Substitutions in a minibinder against an MD-2-related lipid-recognition protein

The binder covered a surface built mostly from loops on an MD-2-related lipid-recognition domain-containing protein from Drosophilinae. Leucine, proline, methionine and aromatic side chains gave this surface a largely nonpolar character. All structures and binding effects described here were predicted by computation, and none was measured in a laboratory.

Target sequence: MWLQLGLWMLLNEATHARLLKFTNVKCLELPTNGGFCRYDYCRLKVVRRNHVELSLKVTLLELPVTNLTTRLQCFQRRDGYRPFLYNILFDFCKLMGARKYQLSFERFVFDTIRQHSNFNHTCPWTENYMMVDKFALDINKMNMPVPPGVYRLDFTFYAYGIARSLTQVYFEKLD

Starting binder, 76 residues: SNEEPLEYYVDLFAESGDFSESYEQSVLNWIEQIVNEVYGDEEDEDDEDALSPEEREELLQKLKQRYLERAEEIKQ

Co-folded model of the target and the binder:
């Protein structure tokens, strides 16, 4: 009895699955948007246990877009969400137009999204939308060291120096 | 800026507050992967950033040591 219980507990610990999944999303038009853009949809879909897909679409009402800056800020949940490691302001147009692989957190983030989006060209942005479709996190593609925990990643988009929208993506990592 | 030096990320990872062996190994593995990806393309003769195998190994050890020392400082 005791040896079988101990072995069962060890086997369960050895088979504990790693996990990386979306837990919530909030898409906010900021007060200063001024009719620059709107969210058409912003949702998560649970496809199966521990597999959650993000889909969102933003319509751009002022085209072409030649000036787009993004703040990417990470929060870790402890007693509330607290700033954690990353607070990065970057030129989105330059990021999309970079020809050489560049090591940065923002590059890593958008490279993981790329195949599920129309983020496949630089500015001038002439399409009247920006879209992510059925994107799920994949622990096997997470090559950045991240402690286990519950996180929020804020994407604040500025067009022509004005804050237009905020996308808040919530996710969980378990090792 | 859309680019930061490798030491910036090494210091960030040490400052995460996770001192487990599994997290440490993930950081050390990341350092190896990234140095090879950033400095290891000898096929591109015009790449000013390419390093010899010996230079890459020296950089690897320097970054790993930087991580371990910074993590130990924070742990205490």
């Amino acid at each position: 009895m005791w040896l079988q219980l101990g072995l069962w507990m060890l086997l369960n610990e050895a088979t504990h699955a790693r996990l990386l999944k979306f837990t919530n999303v909030k898409c906010l038009e900021l007060p200063t948007n001024g009719g620059f853009c709107r969210y058409d949809y912003c949702r998560l879909k649970v496809v199966r246990r521990n597999h959650v897909e993000l889909s969102l679409k933003v319509t751009l009402l002022e085209l072409p877009v030649t000036n787009l800056t993004t703040r990417l800020q990470c929060f870790q949940r402890r007693d509330g969400y607290r700033p954690f490691l990353y607070n990065i302001l970057f030129d989105f147009c330059k990021l999309m137009g970079a020809r050489k692989y560049q090591l940065s957190f923002e590059r890593f983030v958008f490279d993981t999204i790329r195949q599920h989006s129309n983020f496949n060209h630089t500015c001038p942005w002439t399409e009247n939308y920006m879209m992510v479709d059925k994107f799920a996190l994949d622990i096997n593609k997470m090559n950045m060291p991240v402690p286990p925990g519950v996180y929020r990643l804020d994407f604040t988009f500025y067009a022509y120096g004005i804050a237009r929208s905020l996308t808040q993506v919530y996710f969980e990592k378990l090792d | 800026s859309n680019e930061e030096p490798l030491e910036y990320y090494v210091d960030l990872f040490a400052e995460s507050g996770d001192f487990s062996e599994s997290y440490e190994q993930s950081v050390l593995n990341w350092i190896e992967q990234i140095v090879n990806e950033v400095y290891g393309d000898e096929e591109d003769e015009d790449d000013e950033d390419a390093l010899s195998p010996e230079e890459r190994e020296e950089l690897l050890q320097k970054l790993k040591q930087r991580y371990l020392e910074r993590a130990e400082e924070i742990k205490q």

In helix 1 of the binder, L6 met target L103, Y9 lay against target Y86 and S104 and hydrogen-bonded to the F105 backbone, and L12 covered target L85 and Y86. Binder F13, S16, D18, Y23, V27 and W30 lined the target loop from M144 to P147, while binder W30 and I34 reached target L103. Each design was made from and compared with the best so far, called the reference, which was initially the starting binder.

V38I, in helix 2, was predicted to be tolerated. The valine had no consistent target contact, and the longer isoleucine only grazed target L103, probably burying too little surface to matter. The reference was unchanged.

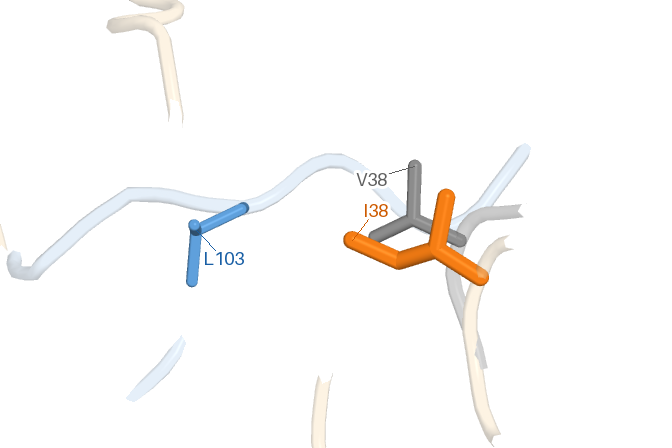
V38I beside target L103, with the old side chain in gray, the new one in orange and the target in blue. In every panel, a dashed line is a polar contact in that particular model; some don't hold up in repeat predictions, and the text doesn't count them.

With D18L/Y23F, predicted affinity decreased sharply. Binder D18, in a loop, had rested on target P147, and Y23, in helix 2, had spanned target P145, V146 and P147. Both substitutions removed polar groups, but the design could not be placed reliably on the target, so contacts did not explain the loss or assign it to either change. Neither was kept.

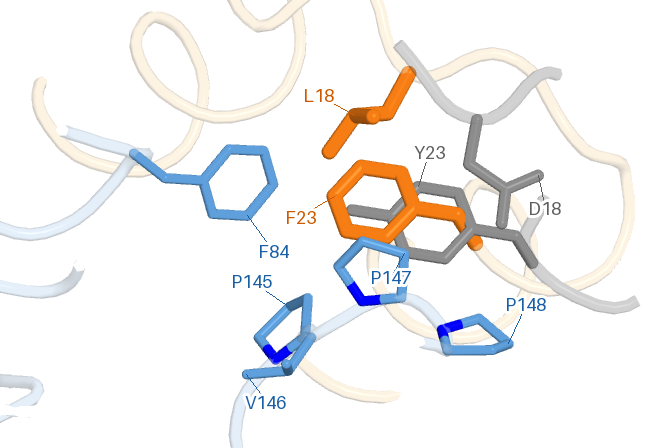
D18L/Y23F with target F84 and P145 through P148.

F13L/D18A left predicted affinity about the same. In helix 1, leucine preserved the phenylalanine's contacts with target M144 and P145, and alanine still met target P147. Binder N2 also gained hydrogen bonds to target E106 and the L89 backbone. Neither the ring at position 13 nor the charge at 18 appeared essential, although the new bonds could have masked a cost. The reference stood.

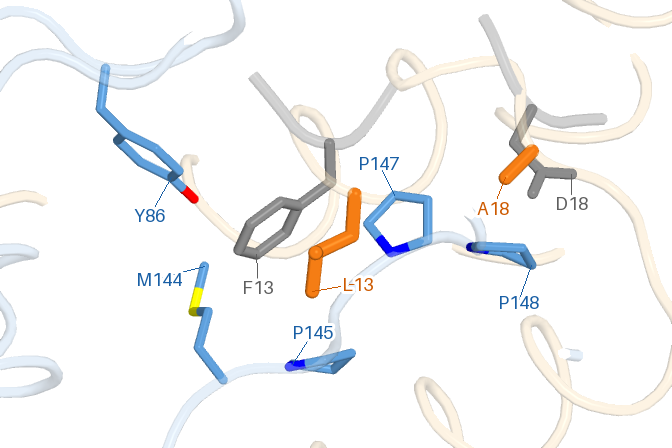
F13L/D18A near target Y86, M144, P145, P147 and P148.

L12Y was strongly disfavored by the calculation and was dropped. The helix 1 leucine had fitted against target L85 and Y86, whereas the tyrosine design had no dependable binding geometry. The loss belonged to this substitution alone, and a plausible reason was that the site could not accommodate a longer, rigid side chain with a polar tip.

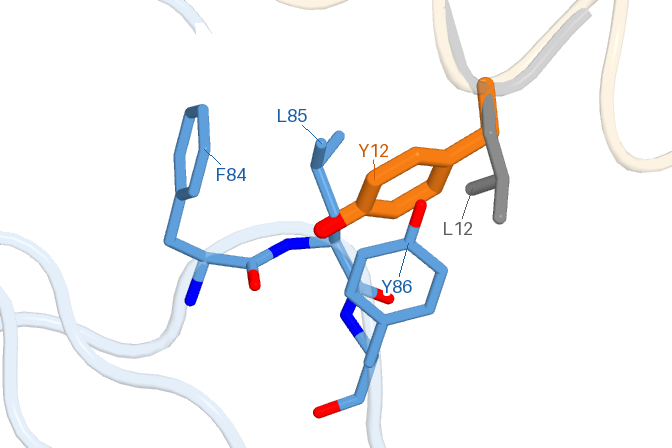
L12Y laid onto the earlier design's pose, beside target F84, L85 and Y86.

Y9P/W30F made the binder less likely to bind, by the model. Binder Y9 had supplied packing and the hydrogen bond to target F105, and W30, in helix 2, had bridged target L103, M144 and P145. The new arrangement was uncertain. Proline can distort a helix and phenylalanine covers less area than tryptophan, so either could have contributed. The pair was discarded.

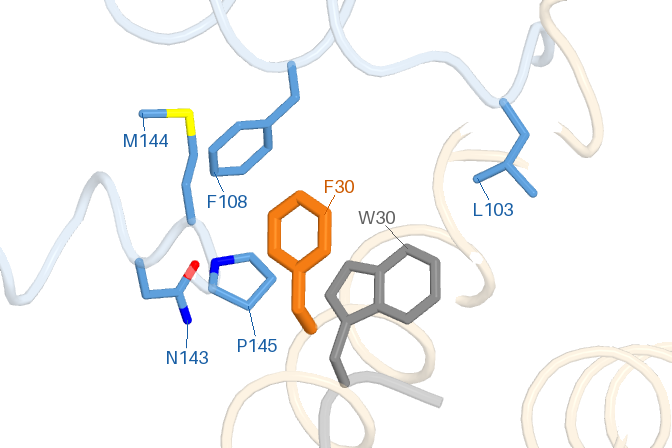
W30F among target L103, F108, N143, M144 and P145.

L12R/Y23K was predicted to be severely damaging and was not retained. Binder L12 had covered target L85 and Y86, and binder Y23 the target stretch from P145 to P147. No trustworthy contacts emerged for their replacements. Flexible, positively charged side chains probably suited these largely nonpolar patches poorly, though their effects were not separated.

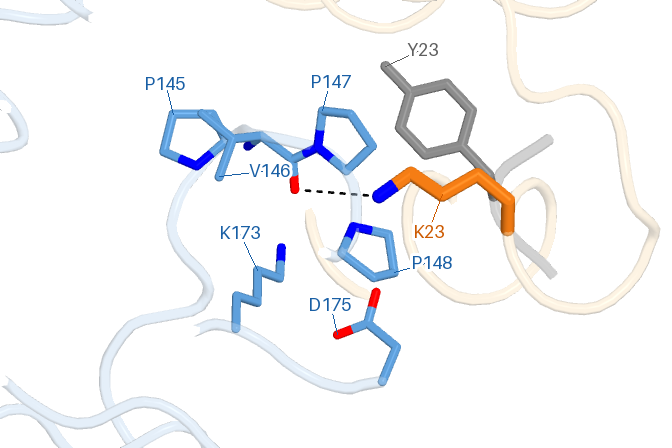
Y23K with target P145 through P148, K173 and D175.

P5A, in helix 1, was computed to be favorable. Proline had made no lasting contact, while alanine settled against target L103, joining binder L6, W30 and I34 around that side chain. The gain may have come from this added nonpolar contact, from alanine's greater preference for a helix, or from both. This design became the reference.

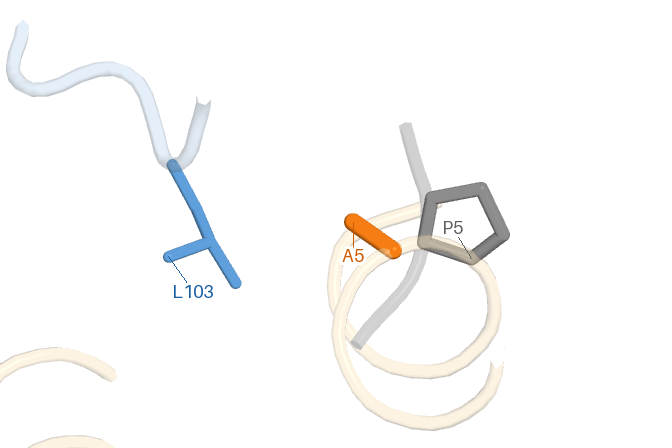
P5A next to target L103.

With E15R/S26Q, predicted affinity increased. Binder position 15, in helix 1, only brushed target L85 before and after the charge reversal. In helix 2, serine had scarcely reached target P145, but glutamine lay against it and hydrogen-bonded to the target's V146 backbone, K173 and D175. Binder Q33 and V38 also gained contacts with target N143 and Y101, respectively. Glutamine's reach and its ability to donate and accept hydrogen bonds offered a plausible explanation, but neither substitution was tested alone. Both were carried forward.

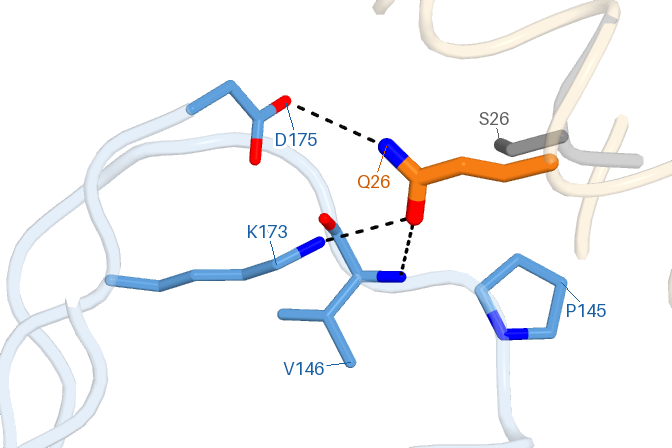
S26Q with target P145, V146, K173 and D175.

F13W/V38I was computed to be unfavorable. Tryptophan kept the contacts with target M144 and P145 and extended to L85 and Y86, while isoleucine met target Y101 as valine had. Broader contact therefore did not mean a better design. The earlier tolerance of V38I suggested that the bulky indole crowded its site, although the contacts did not show this. The reference stayed as it was.

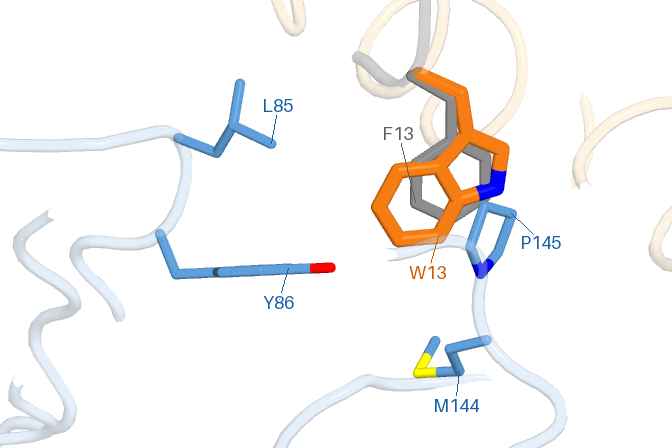
F13W among target L85, Y86, M144 and P145.

Y9R/Q26L caused a large decrease in predicted affinity. Arginine stayed against target S104, but hydrogen-bonded to the backbone of target L103 in place of F105. Leucine, lacking an amide side chain, lost the bonds to target V146, K173 and D175 and made only glancing contact. Binder W30 also lost target L103 and M144, and binder Q33 lost target N143. New contacts from binder Y23 and V38 evidently did not compensate. Either substitution could have driven the loss, and neither was kept.

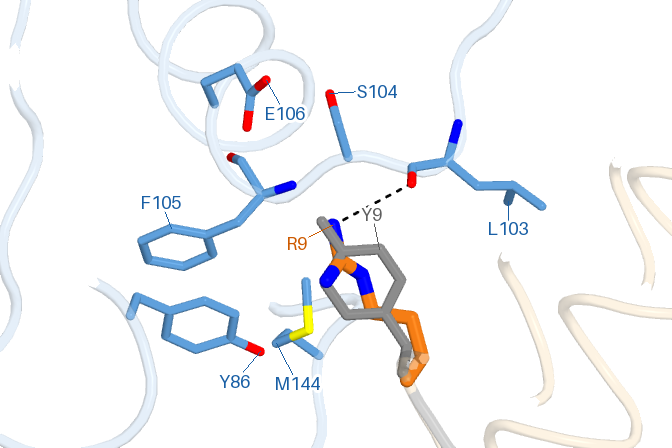
Y9R with target Y86, L103 through E106, and M144.

E48L, in a binder loop, was disfavored by the calculation and set aside. Glutamate had formed a salt bridge with target K100, whereas leucine found no stable partner. Binder D49 gained a salt bridge with target R99, and packing around target L103 shifted from binder Y9 and W30 to N2 and V38. The original charge pair may have helped to hold the helices in position.

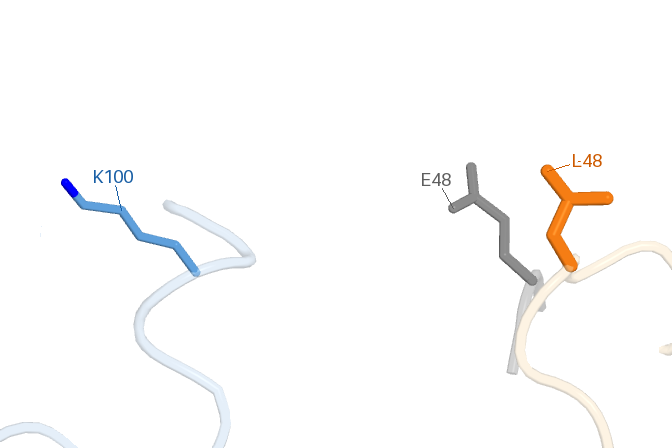
E48L beside target K100.

S16A/V38I was predicted to be advantageous. In helix 1, serine had contacted target F84, and alanine engaged both F84 and L85, while binder position 38 remained against target Y101. Removing a hydroxyl beside these nonpolar residues was the likelier source of the gain, since V38I alone had been neutral in the starting binder. A contribution from isoleucine in this background could not be excluded. Both substitutions entered the reference.

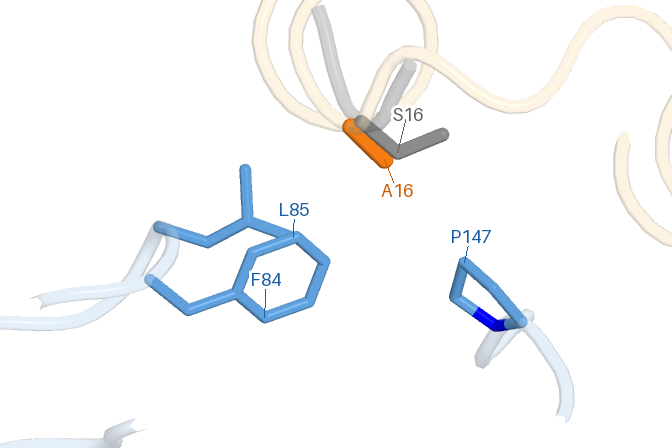
S16A near target F84, L85 and P147.

E24R/K62R was computed to be neutral. These positions, in helices 2 and 3, had no persistent target contact before or after substitution, which probably explained their tolerance. Elsewhere, binder N2 gained a hydrogen bond to the target L103 backbone, and binder Y9 exchanged contact with target M144 for F105. The reference was retained.

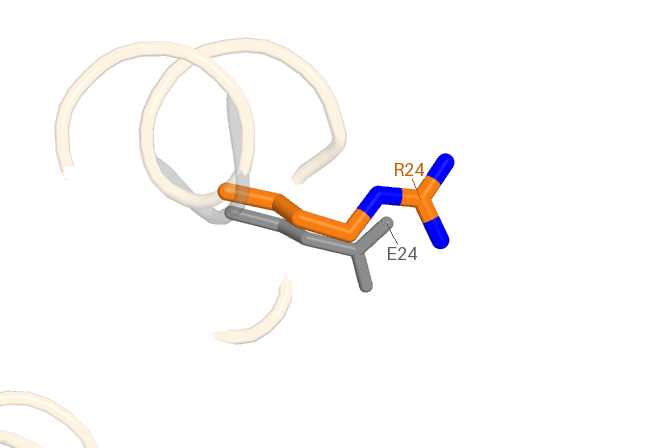
E24R on the binder, with no target residue close enough to be drawn.

Q33I/I34T, both in helix 2, left the binder about as likely to bind, by the model. Position 33 skimmed target N143 with either side chain, and threonine maintained the contact with target L103, although binder Y9 lost target M144. Threonine shares isoleucine's branching near the backbone, which may have preserved enough of the fit. The pair was not carried forward.

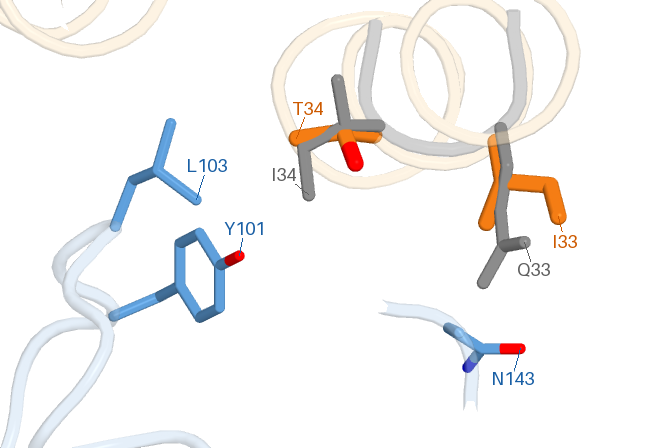
Q33I/I34T with target Y101, L103 and N143.

Y23R/E37Q, also in helix 2, was computed to be highly unfavorable. Arginine kept target P147 but gave up P145 and V146, and binder Q26 lost its bond to the V146 backbone. Binder position 37 stayed at the fringe, near target Y101, and new hydrogen bonds from binder N2 and W30 to the target backbone did not rescue the design. The contacts pointed toward loss of the tyrosine ring, a shape well suited to lying against prolines, though this change was not isolated. The reference was unchanged.

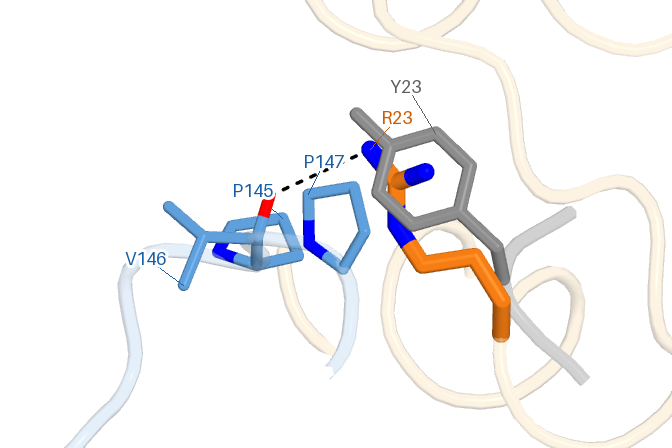
Y23R beside target P145, V146 and P147.

The best design overall was P5A/E15R/S16A/S26Q/V38I. It was strongly favored over the starting binder by the calculation, and its interface was predicted with confidence.

Final sequence: SNEEALEYYVDLFARAGDFSESYEQQVLNWIEQIVNEIYGDEEDEDDEDALSPEEREELLQKLKQRYLERAEEIKQ

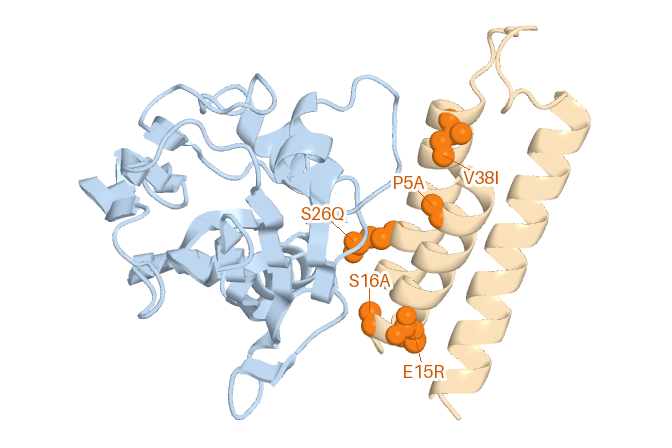
The final complex, with the target in pale blue, the binder in pale orange and the side chains that differ from the start as orange spheres.

Taken together, the predictions favored closely fitted nonpolar side chains supported by specific polar contacts. Binder A5, L6, Y9, W30 and I34 surrounded target L103, with Y9 also bonding to the target F105 backbone and I38 meeting target Y101. The target patch from F84 to Y86 was best served by leucine at binder position 12 and a small alanine at 16. Along target M144 to P147, the favored binder offered phenylalanine at 13, where leucine also appeared tolerable, valine at 27 and aromatic rings at 23 and 30. Polar support came from glutamine at 26, reaching target V146, K173 and D175, and glutamate at 48, paired with target K100.

The predictions argued against tyrosine at binder position 12 and leucine at 48. Evidence from paired substitutions also weighed against tryptophan at 13, leucine at 26 and replacement of Y9 or Y23; every design that altered Y23 was strongly disfavored. Binder positions 24, 33, 34 and 62 accepted the changes tried with little effect on predicted affinity.